# Mutating a nanobody against a plant autophagy-related protein

The starting design is a 118-residue nanobody that lays its CDR3 loop along a strand of its target, an autophagy-related protein from flowering plants. The structures and binding changes described here are all computed, with nothing measured at the bench.

Target: MAKSSFKVEHPLERRQAESSRIREKYPDRIPVIVERAEKSDISDIDKKKYLVPADLTVGQFVYVVRKRINLSAEMAIFVFVRNILPPTAALMSAIYEENKDEDGFLYMTYSGENTFGFLELGN

Starting binder: QVQLVQSGGGLVQAGGSLRLSCAASVRMDDIITIGWYRQAPGKQRELVADIDFLGITNYADSGKGRFTISRDNAKNTVYLQMNRLKPEDTAVYYCHAEFWLIDQPPAWGQGTQVTVSS

Predicted complex (target, then binder):
Amino acid sequence: MAKSSFKVEHPLERRQAESSRIREKYPDRIPVIVERAEKSDISDIDKKKYLVPADLTVGQFVYVVRKRINLSAEMAIFVFVRNILPPTAALMSAIYEENKDEDGFLYMTYSGENTFGFLELGN
Amino acid sequence: QVQLVQSGGGLVQAGGSLRLSCAASVRMDDIITIGWYRQAPGKQRELVADIDFLGITNYADSGKGRFTISRDNAKNTVYLQMNRLKPEDTAVYYCHAEFWLIDQPPAWGQGTQVTVSS
């Protein structure tokens, strides 16, 4: 299965250094990488790197993602963390602590369909 | 980087009104929170009012019931309506914004002098 394009484009050490600087400078914020699911027909997002308030709910951040990709009103959006839909009432800080990558970023994938991502062989 | 361009300050007599404007070089959709701080001579900069992406407003006690923050998304502009001004409101007012994107650090406007004469 395809890796995150952010991970493909940037070596682990660089990603770790960036997230560490960000967390030190903005300790009340969560660094998030937002990417489109590989097989989704939904619009691609123009920017991937977000710095979100720790007390923001998942549902509030999904609203932000929806606005940025300018979906038509009838289109649904689903945002996944590690291929699972997180509870919309959960805080981004809680999701981050449970799901952050080894590089210090939280990875979120969005799709226009409520489908789980493929399990990556050889994760 | 993001620019915040302020206007609307000046000199006014006590009891008067002013409206401050802050125009952003980015869309309101890029902004988490935007509002004003003020700094009087010899004092630290303090929050006056802000408004977040959900439209929820927050006001400091100093402007209680006298100040109203609003925004015009089509113009990428936020306004602070200041009524019943007092000499104690004399300060430089700075627009301030925080953004969703990591590559857009928090930004400050150039400052607008508000002077309230007694």

Numbering runs sequentially along each chain, without an antibody scheme. The binder's Trp100 and Ile102 form backbone hydrogen bonds with the target's Leu51 and Lys49, while their side chains sit against largely hydrophobic patches. Between them, Leu101 rests on the target's Lys47, Tyr50 and Arg68. The binder's Ile32 and Phe53 add packing from CDR1 and CDR2, and its Asp30, Glu98 and Asp103 form salt bridges with the target's Arg68, Arg29 and Lys49, respectively.

Every mutation is in the binder, and each design is built on and compared with the baseline, the best design so far.

1. Q: After F53L/P105V, is the nanobody predicted to bind more or less avidly? A: Less avidly, it seems. The binder adopts a different pose. Phe53 lay against the target's Leu56 and Val64, whereas Leu53 meets Arg21 and Ile22. Position 105 moves from grazing the target's Tyr26 to resting on Arg68. Either mutation could be behind the shift.

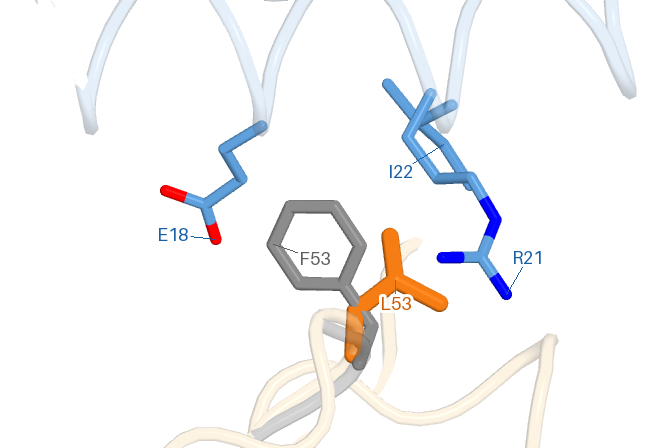
F53L near the target's Glu18, Arg21 and Ile22, with the old binder laid onto the new pose, the old side chain gray, the new one orange and target residues blue. Here and below, any dashes link polar atoms that lie close in one sampled model; the text goes by what most predictions agree on, which may be fewer bonds.

2. Q: Is predicted binding lost with I102R/P106L? A: Yes, it declines, and the pose changes. Ile102 nestled among the target's Ile22, Lys49, Tyr50 and Leu51, but Arg102 only brushes Arg14, and the backbone bond to Lys49 is gone. Leu106 loses the proline's contact with the target's Tyr26. A positive charge probably suits that greasy, lysine-flanked site poorly, though neither mutation is tested alone.

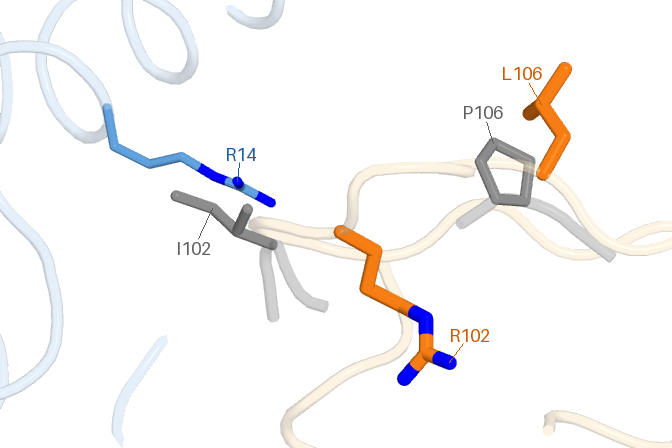
I102R/P106L and the target's Arg14, with the old binder laid onto the new pose.

3. Q: Does D30Y/W100L render the binder less effective in the model? A: Yes, far less effective. No reliable pose emerges, so the new contacts are unknown. The pair removes the acid that paired with the target's Arg68 and the large ring that spanned Tyr50, Val52, Pro53, Leu56, Phe61 and Val64. Losing so much hydrophobic surface is a plausible cause.

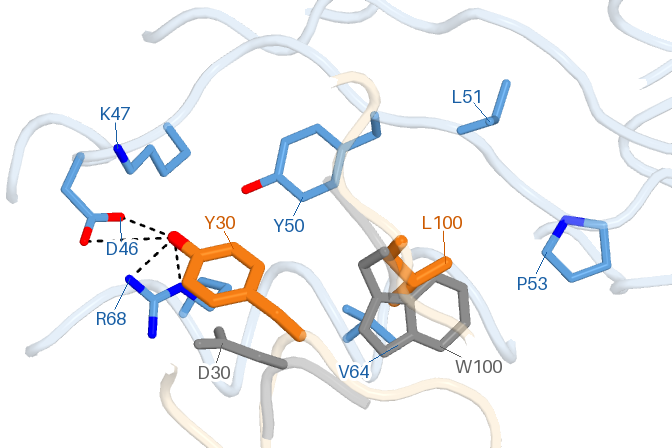
D30Y/W100L with target residues including Tyr50, Pro53, Val64 and Arg68.

4. Q: Is L54I/L101I predicted to give a stronger binder, a weaker binder or no change? A: A weaker binder. Position 54 trades a glancing contact with the target's Gln60 for packing against Tyr63. Ile101 keeps the target's Lys47 and Tyr50 but no longer reaches Arg68. Isoleucine branches closer to the backbone than leucine, which may make it a poorer fit here.

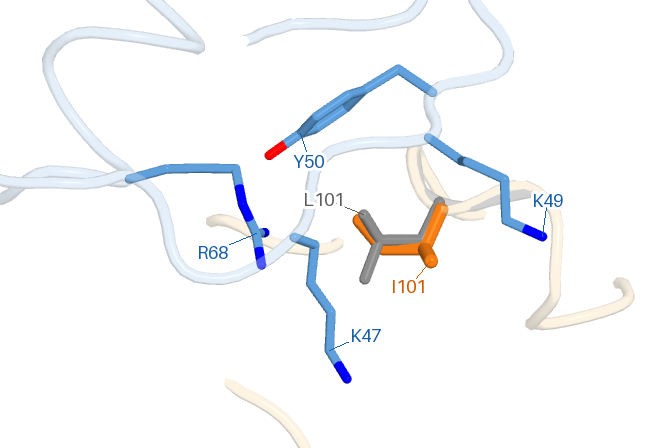
L101I beside the target's Lys47, Lys49, Tyr50 and Arg68.

5. Q: After I32F/L101F, is the modelled binding more or less avid? A: More avid, and this design becomes the baseline. The partners stay the same: the target's Pro53 for Phe32, and Lys47, Tyr50 and Arg68 for Phe101. The binder's Trp100 even slips off Pro53. Aromatic rings pack well against proline, tyrosine and long basic side chains, so one or both may fill their sites better.

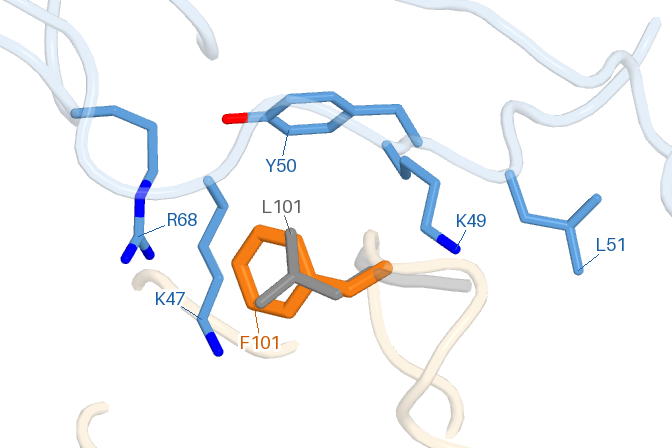
L101F among the target's Lys47, Tyr50 and Arg68 and their neighbours.

6. Q: Does T33K cost any predicted binding? A: No, binding is gained, and Lys33 joins the baseline. Neither the threonine nor the lysine at this CDR1 position touches the target consistently, so the contacts leave the gain unexplained.

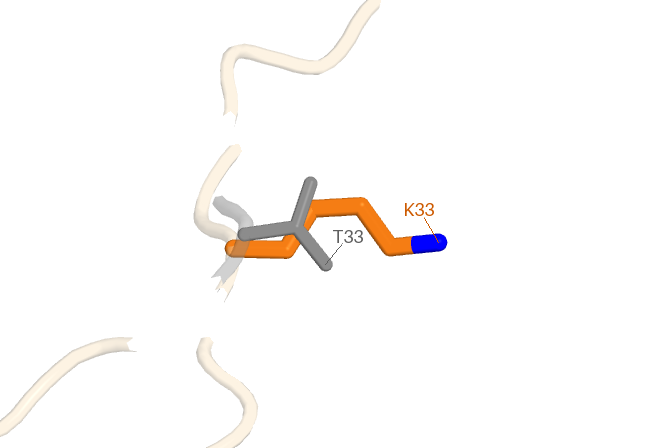
T33K, with no target residue near enough to be drawn.

7. Q: Is R27L/D29Q/F32D/F53I expected to make the binder less effective? A: Yes, by a large margin, and the model cannot place it with confidence. Arg27 had no stable partner and Asp29 only skimmed the target's Lys67 and Arg68. Phe32, however, covered the target's Pro53, and Phe53 covered Leu56, Tyr63 and Val64. Removing both rings and putting a charge in place of one probably matters most, though the four mutations cannot be separated.

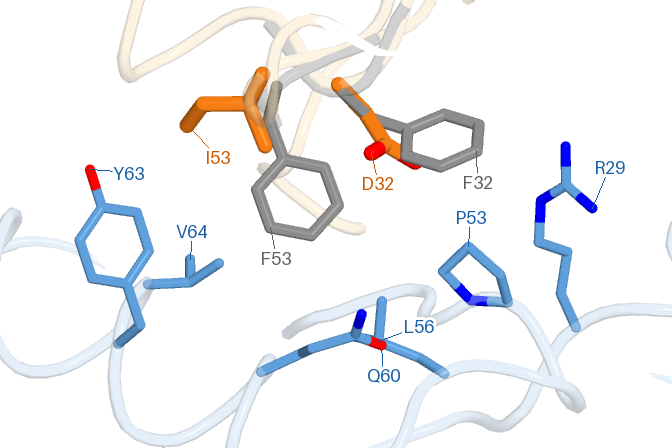
F32D and F53I laid onto the earlier design's pose, near target residues including Pro53, Leu56, Tyr63 and Val64.

8. Q: Which predicted bin takes D52N/F99L/I102L/P106A: stronger, weaker or no change? A: Stronger, and all four carry forward. Leu99 gains a backbone hydrogen bond to the target's Arg29. Leu102 keeps Ile22 and Lys49, backbone bond included, while exchanging the target's Pro31, Tyr50 and Leu51 for Glu18 and Phe105. Asn52 stays out of contact, and Ala106 still just grazes the target's Tyr26. Elsewhere, the binder's Phe32 picks up Arg29, and its Pro105 settles on Tyr26 and Leu51. The loop seems better seated, but no single mutation can claim the credit.

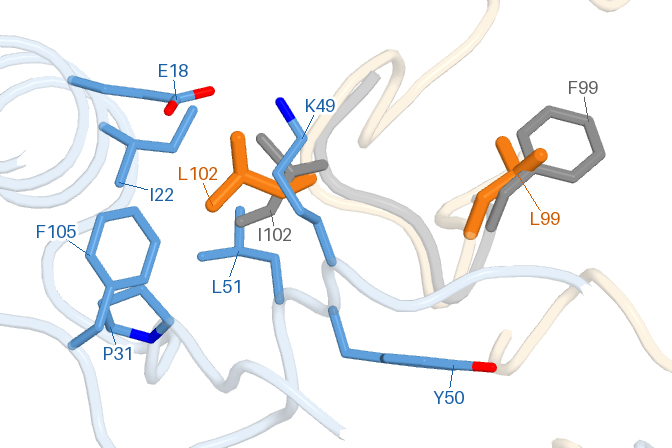
I102L and F99L with target residues including Glu18, Ile22, Lys49 and Phe105.

9. Q: With F53L alone, is binding predicted to be more or less avid? A: Less avid. Phenylalanine sat firmly against the target's Leu56 and Val64, which leucine hardly reaches. The binder's Pro105 gains a backbone hydrogen bond to Arg29, while its Asp29 loses one to Arg68. This single mutation suggests that the patch needs the ring's size as well as its hydrophobicity.

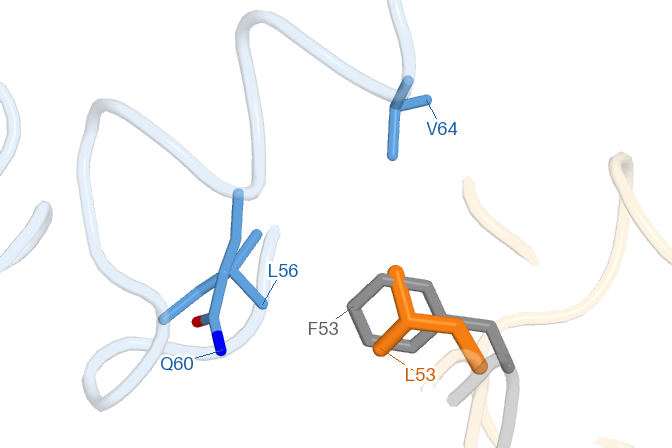
F53L opposite the target's Leu56, Gln60 and Val64.

10. Q: Is computed binding lost with D30S/F32L/F101G/L102Y? A: Yes, it falls steeply. Ser30 reduces the salt bridge with the target's Arg68 to a hydrogen bond, Leu32 keeps Pro53 but drops Arg29, and Gly101 abandons Lys47, Tyr50 and Arg68. The binder's Asp29 also lets go of Lys67 and Arg68, and Trp100 of Val52. Tyr102 loses its backbone bond to the target's Lys49, although it adds a hydrogen bond to Glu18 and packing on Leu51. Those additions apparently cannot offset so many losses.

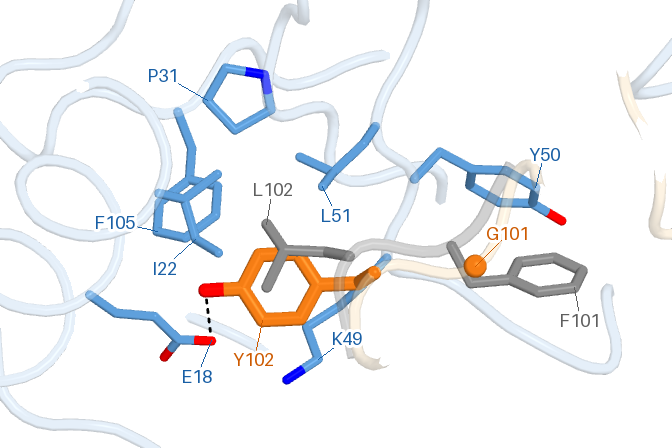
L102Y and F101G with target residues including Glu18, Ile22, Lys49, Tyr50 and Phe105.

11. Q: Does F101I render the binder less effective, as modelled? A: Yes, less effective. As in design 4, isoleucine holds the target's Lys47 and Tyr50 but misses Arg68. The binder's Asp29 loses its bonds to Lys67 and Arg68, though Leu102 gains Leu51. With this mutation isolated, reaching across to Arg68 looks like part of what makes phenylalanine useful.

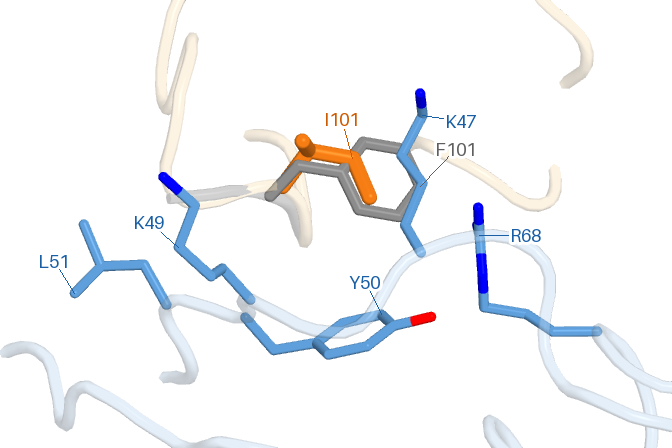
F101I with the target's Lys47, Lys49, Tyr50, Leu51 and Arg68.

12. Q: Do the predictions sort D29S/D30P/E98S/A106G as stronger, weaker or unchanged? A: Weaker. Asp29 and Asp30 formed salt bridges with the target's Lys67 and Arg68, while serine and proline merely brush Arg68. Position 98 remains marginal beside the target's Arg29, and Gly106 leaves Tyr26. The binder's Phe53 loses Val64, and its Pro105 gains a backbone bond to Arg29. Stripping both CDR1 acids from a basic helix is a likely contributor.

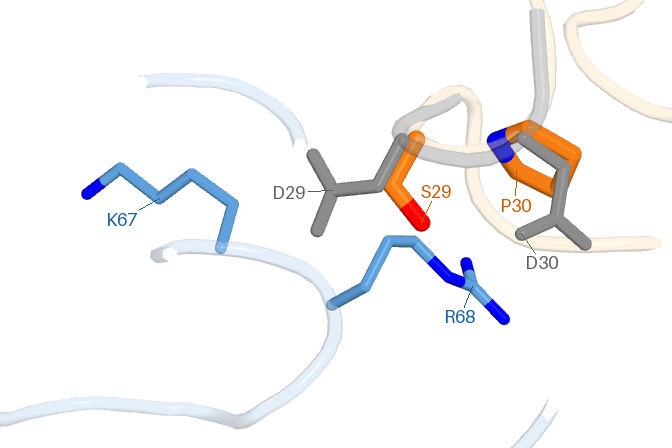
D29S and D30P facing the target's Lys67 and Arg68.

13. Q: After D30N, does the modelled nanobody bind more or less avidly? A: Apparently neither; binding looks about the same, and the baseline keeps Asp30. Asparagine replaces the salt bridge to the target's Arg68 with a hydrogen bond. The binder's Asp29 loses its bridge to Lys67, while Phe53 gains Gln60. The charge at position 30 seems dispensable, perhaps because exposed salt bridges compete with water.

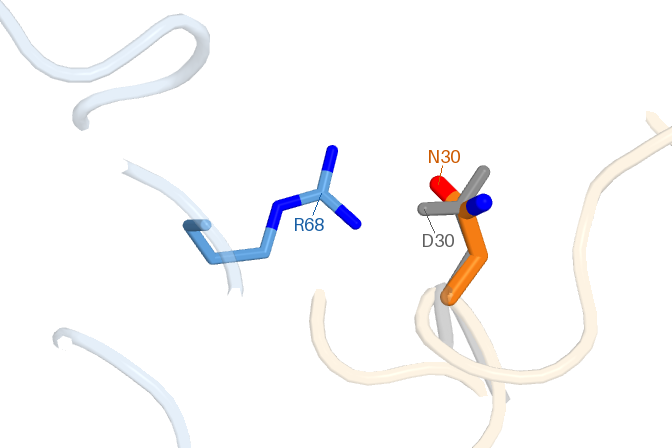
D30N next to the target's Arg68.

14. Q: Is binding expected to be lost with F101Q/D103A? A: Yes, it declines. Gln101 gives up the ring's packing and only skims the target's Lys47, Lys49 and Leu51. Ala103 escapes a likely repulsion from the target's Glu18 but forfeits the salt bridge to Lys49, and the binder's Asp29 loses its backbone bond to Arg68. The result fits a need for hydrophobic bulk at 101, leaving the share of D103A unclear.

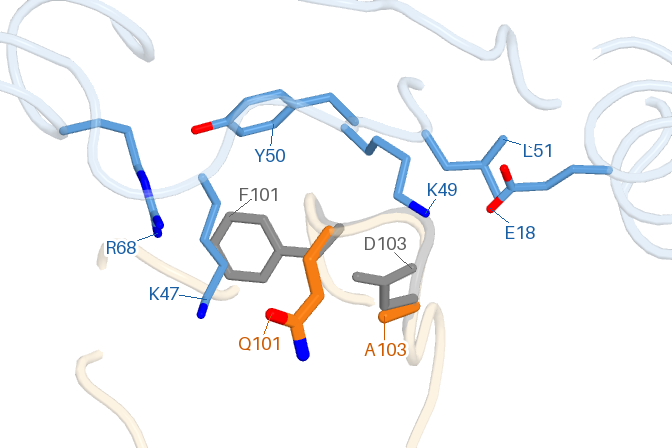
F101Q/D103A with target residues including Glu18, Lys47, Lys49, Tyr50 and Arg68.

15. Q: Does W100L by itself make the binder less effective in the prediction? A: Yes, much less effective. Leucine retains the backbone bond to the target's Leu51 and contact with Val52, Pro53 and Val64, but loses Tyr50 and Leu56. The binder's Phe32 and Phe53 also come off Arg29 and Val64, respectively, and new contacts with Lys67 and Gln60 do not compensate. The site appears to need tryptophan's broad ring, which may also explain much of design 3.

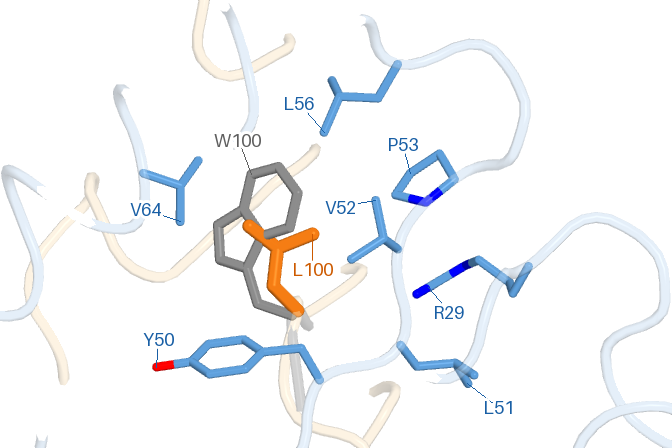
W100L among target residues including Tyr50, Val52, Pro53, Leu56 and Val64.

16. Q: Where do the predictions put D30W/L54I/L99A/F101G: stronger, weaker or no change? A: Weaker. Gly101 vacates the target's Lys47, Tyr50 and Arg68, and Trp30 gives up the salt bridge to pack on those same residues. Ala99 preserves the backbone bond to the target's Arg29, and Ile54 stays at the fringe of Gln60. The binder's Asp29 moves its salt bridge from Lys67 to Arg68. A ring supplied from CDR1 may partly stand in for Phe101, but the combination falls short.

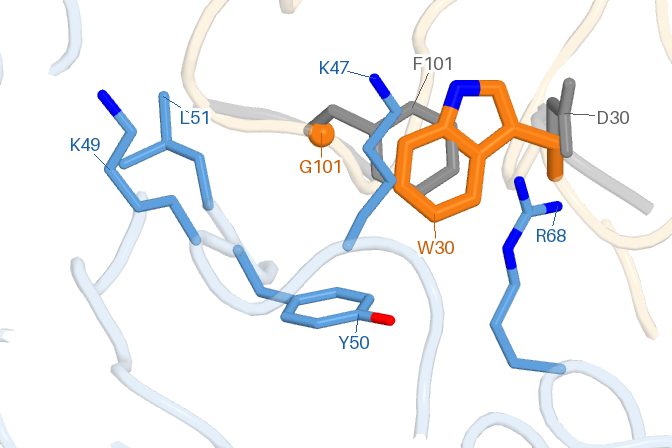
F101G and D30W with target residues including Lys47, Tyr50 and Arg68.

17. Q: After D30Q, is predicted binding more or less avid? A: Neither, it seems, and the baseline stands. Glutamine makes only slight contact with the target's Arg68, but the binder's Asp29 switches its salt bridge from Lys67 to that arginine. Phe53 trades the target's Val64 for Gln60. As with asparagine, a neutral amide is tolerated, here possibly because the neighbouring acid takes over.

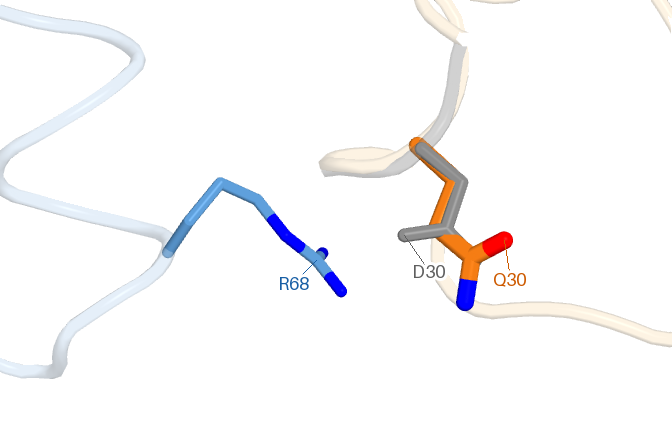
D30Q beside the target's Arg68.

18. Q: Is modelled binding lost with W100M/D103W? A: Yes, it drops sharply. Met100 touches only the target's Tyr50 and Val64, losing Val52, Pro53, Leu56 and the backbone bond to Leu51. Trp103 swaps the salt bridge with Lys49 for packing on Lys47, and the binder's Phe101 loses Tyr50. Given design 15, removing Trp100 is the likelier cause, although D103W may add to it.

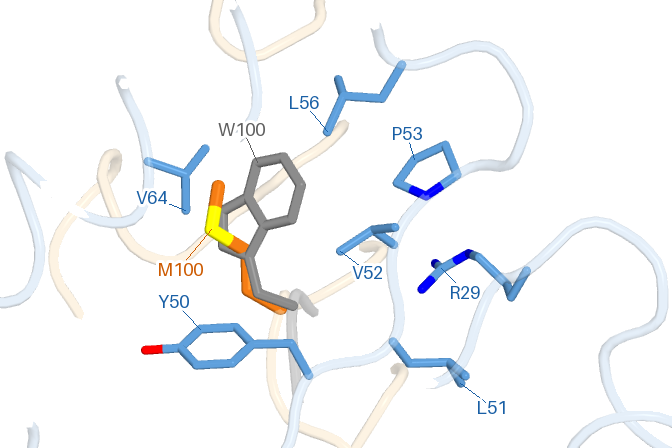
W100M among target residues including Tyr50, Leu51, Val52, Pro53, Leu56 and Val64.

The best overall is design 8, which carries I32F/T33K/D52N/F99L/L101F/I102L/P106A. It is predicted to bind far better than the starting nanobody, and its interface is modelled with confidence.

Final binder: QVQLVQSGGGLVQAGGSLRLSCAASVRMDDIFKIGWYRQAPGKQRELVADINFLGITNYADSGKGRFTISRDNAKNTVYLQMNRLKPEDTAVYYCHAELWFLDQPAAWGQGTQVTVSS

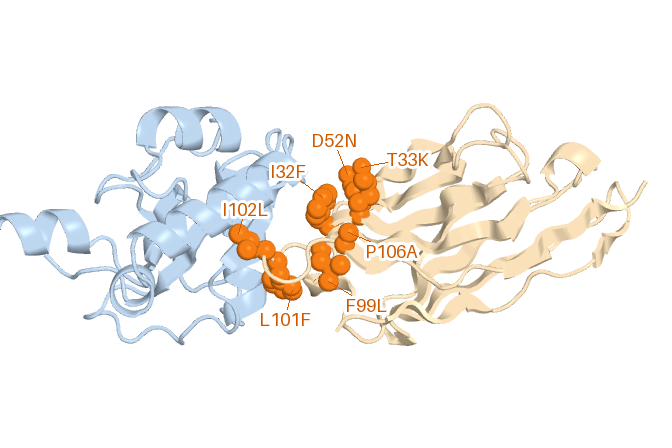
The final complex, with the target pale blue, the binder pale orange and side chains that differ from the start shown as orange spheres.

## What this target wants

The predictions favor a CDR3 whose backbone pairs with the target's Lys49 and Leu51, anchored by three hydrophobic side chains. The binder's position 100 wants tryptophan, spanning the target's Tyr50, Val52, Pro53, Leu56 and Val64. Position 101 does best with phenylalanine, reaching across Lys47, Tyr50 and Arg68. Position 102 suits leucine or isoleucine against the target's Ile22 and Lys49.

Around this core, the models favor the binder's Phe53 on Leu56 and Val64, and Lys33 for reasons the contacts do not reveal. The binder's Phe32, Leu99, Asp103 and Pro105 all engage the target in the best design, but none is tested alone. An acid in CDR1 facing the target's Lys67 and Arg68 seems worth keeping, though position 30 accepts asparagine or glutamine while Asp29 remains.

The predictions argue most clearly against shrinking Trp100 or Phe53 and against isoleucine at 101. With less certainty, because they come in combinations, they also disfavor glycine or glutamine at 101, arginine or tyrosine at 102, an acid at 32, and removing Asp29 and Asp30 together.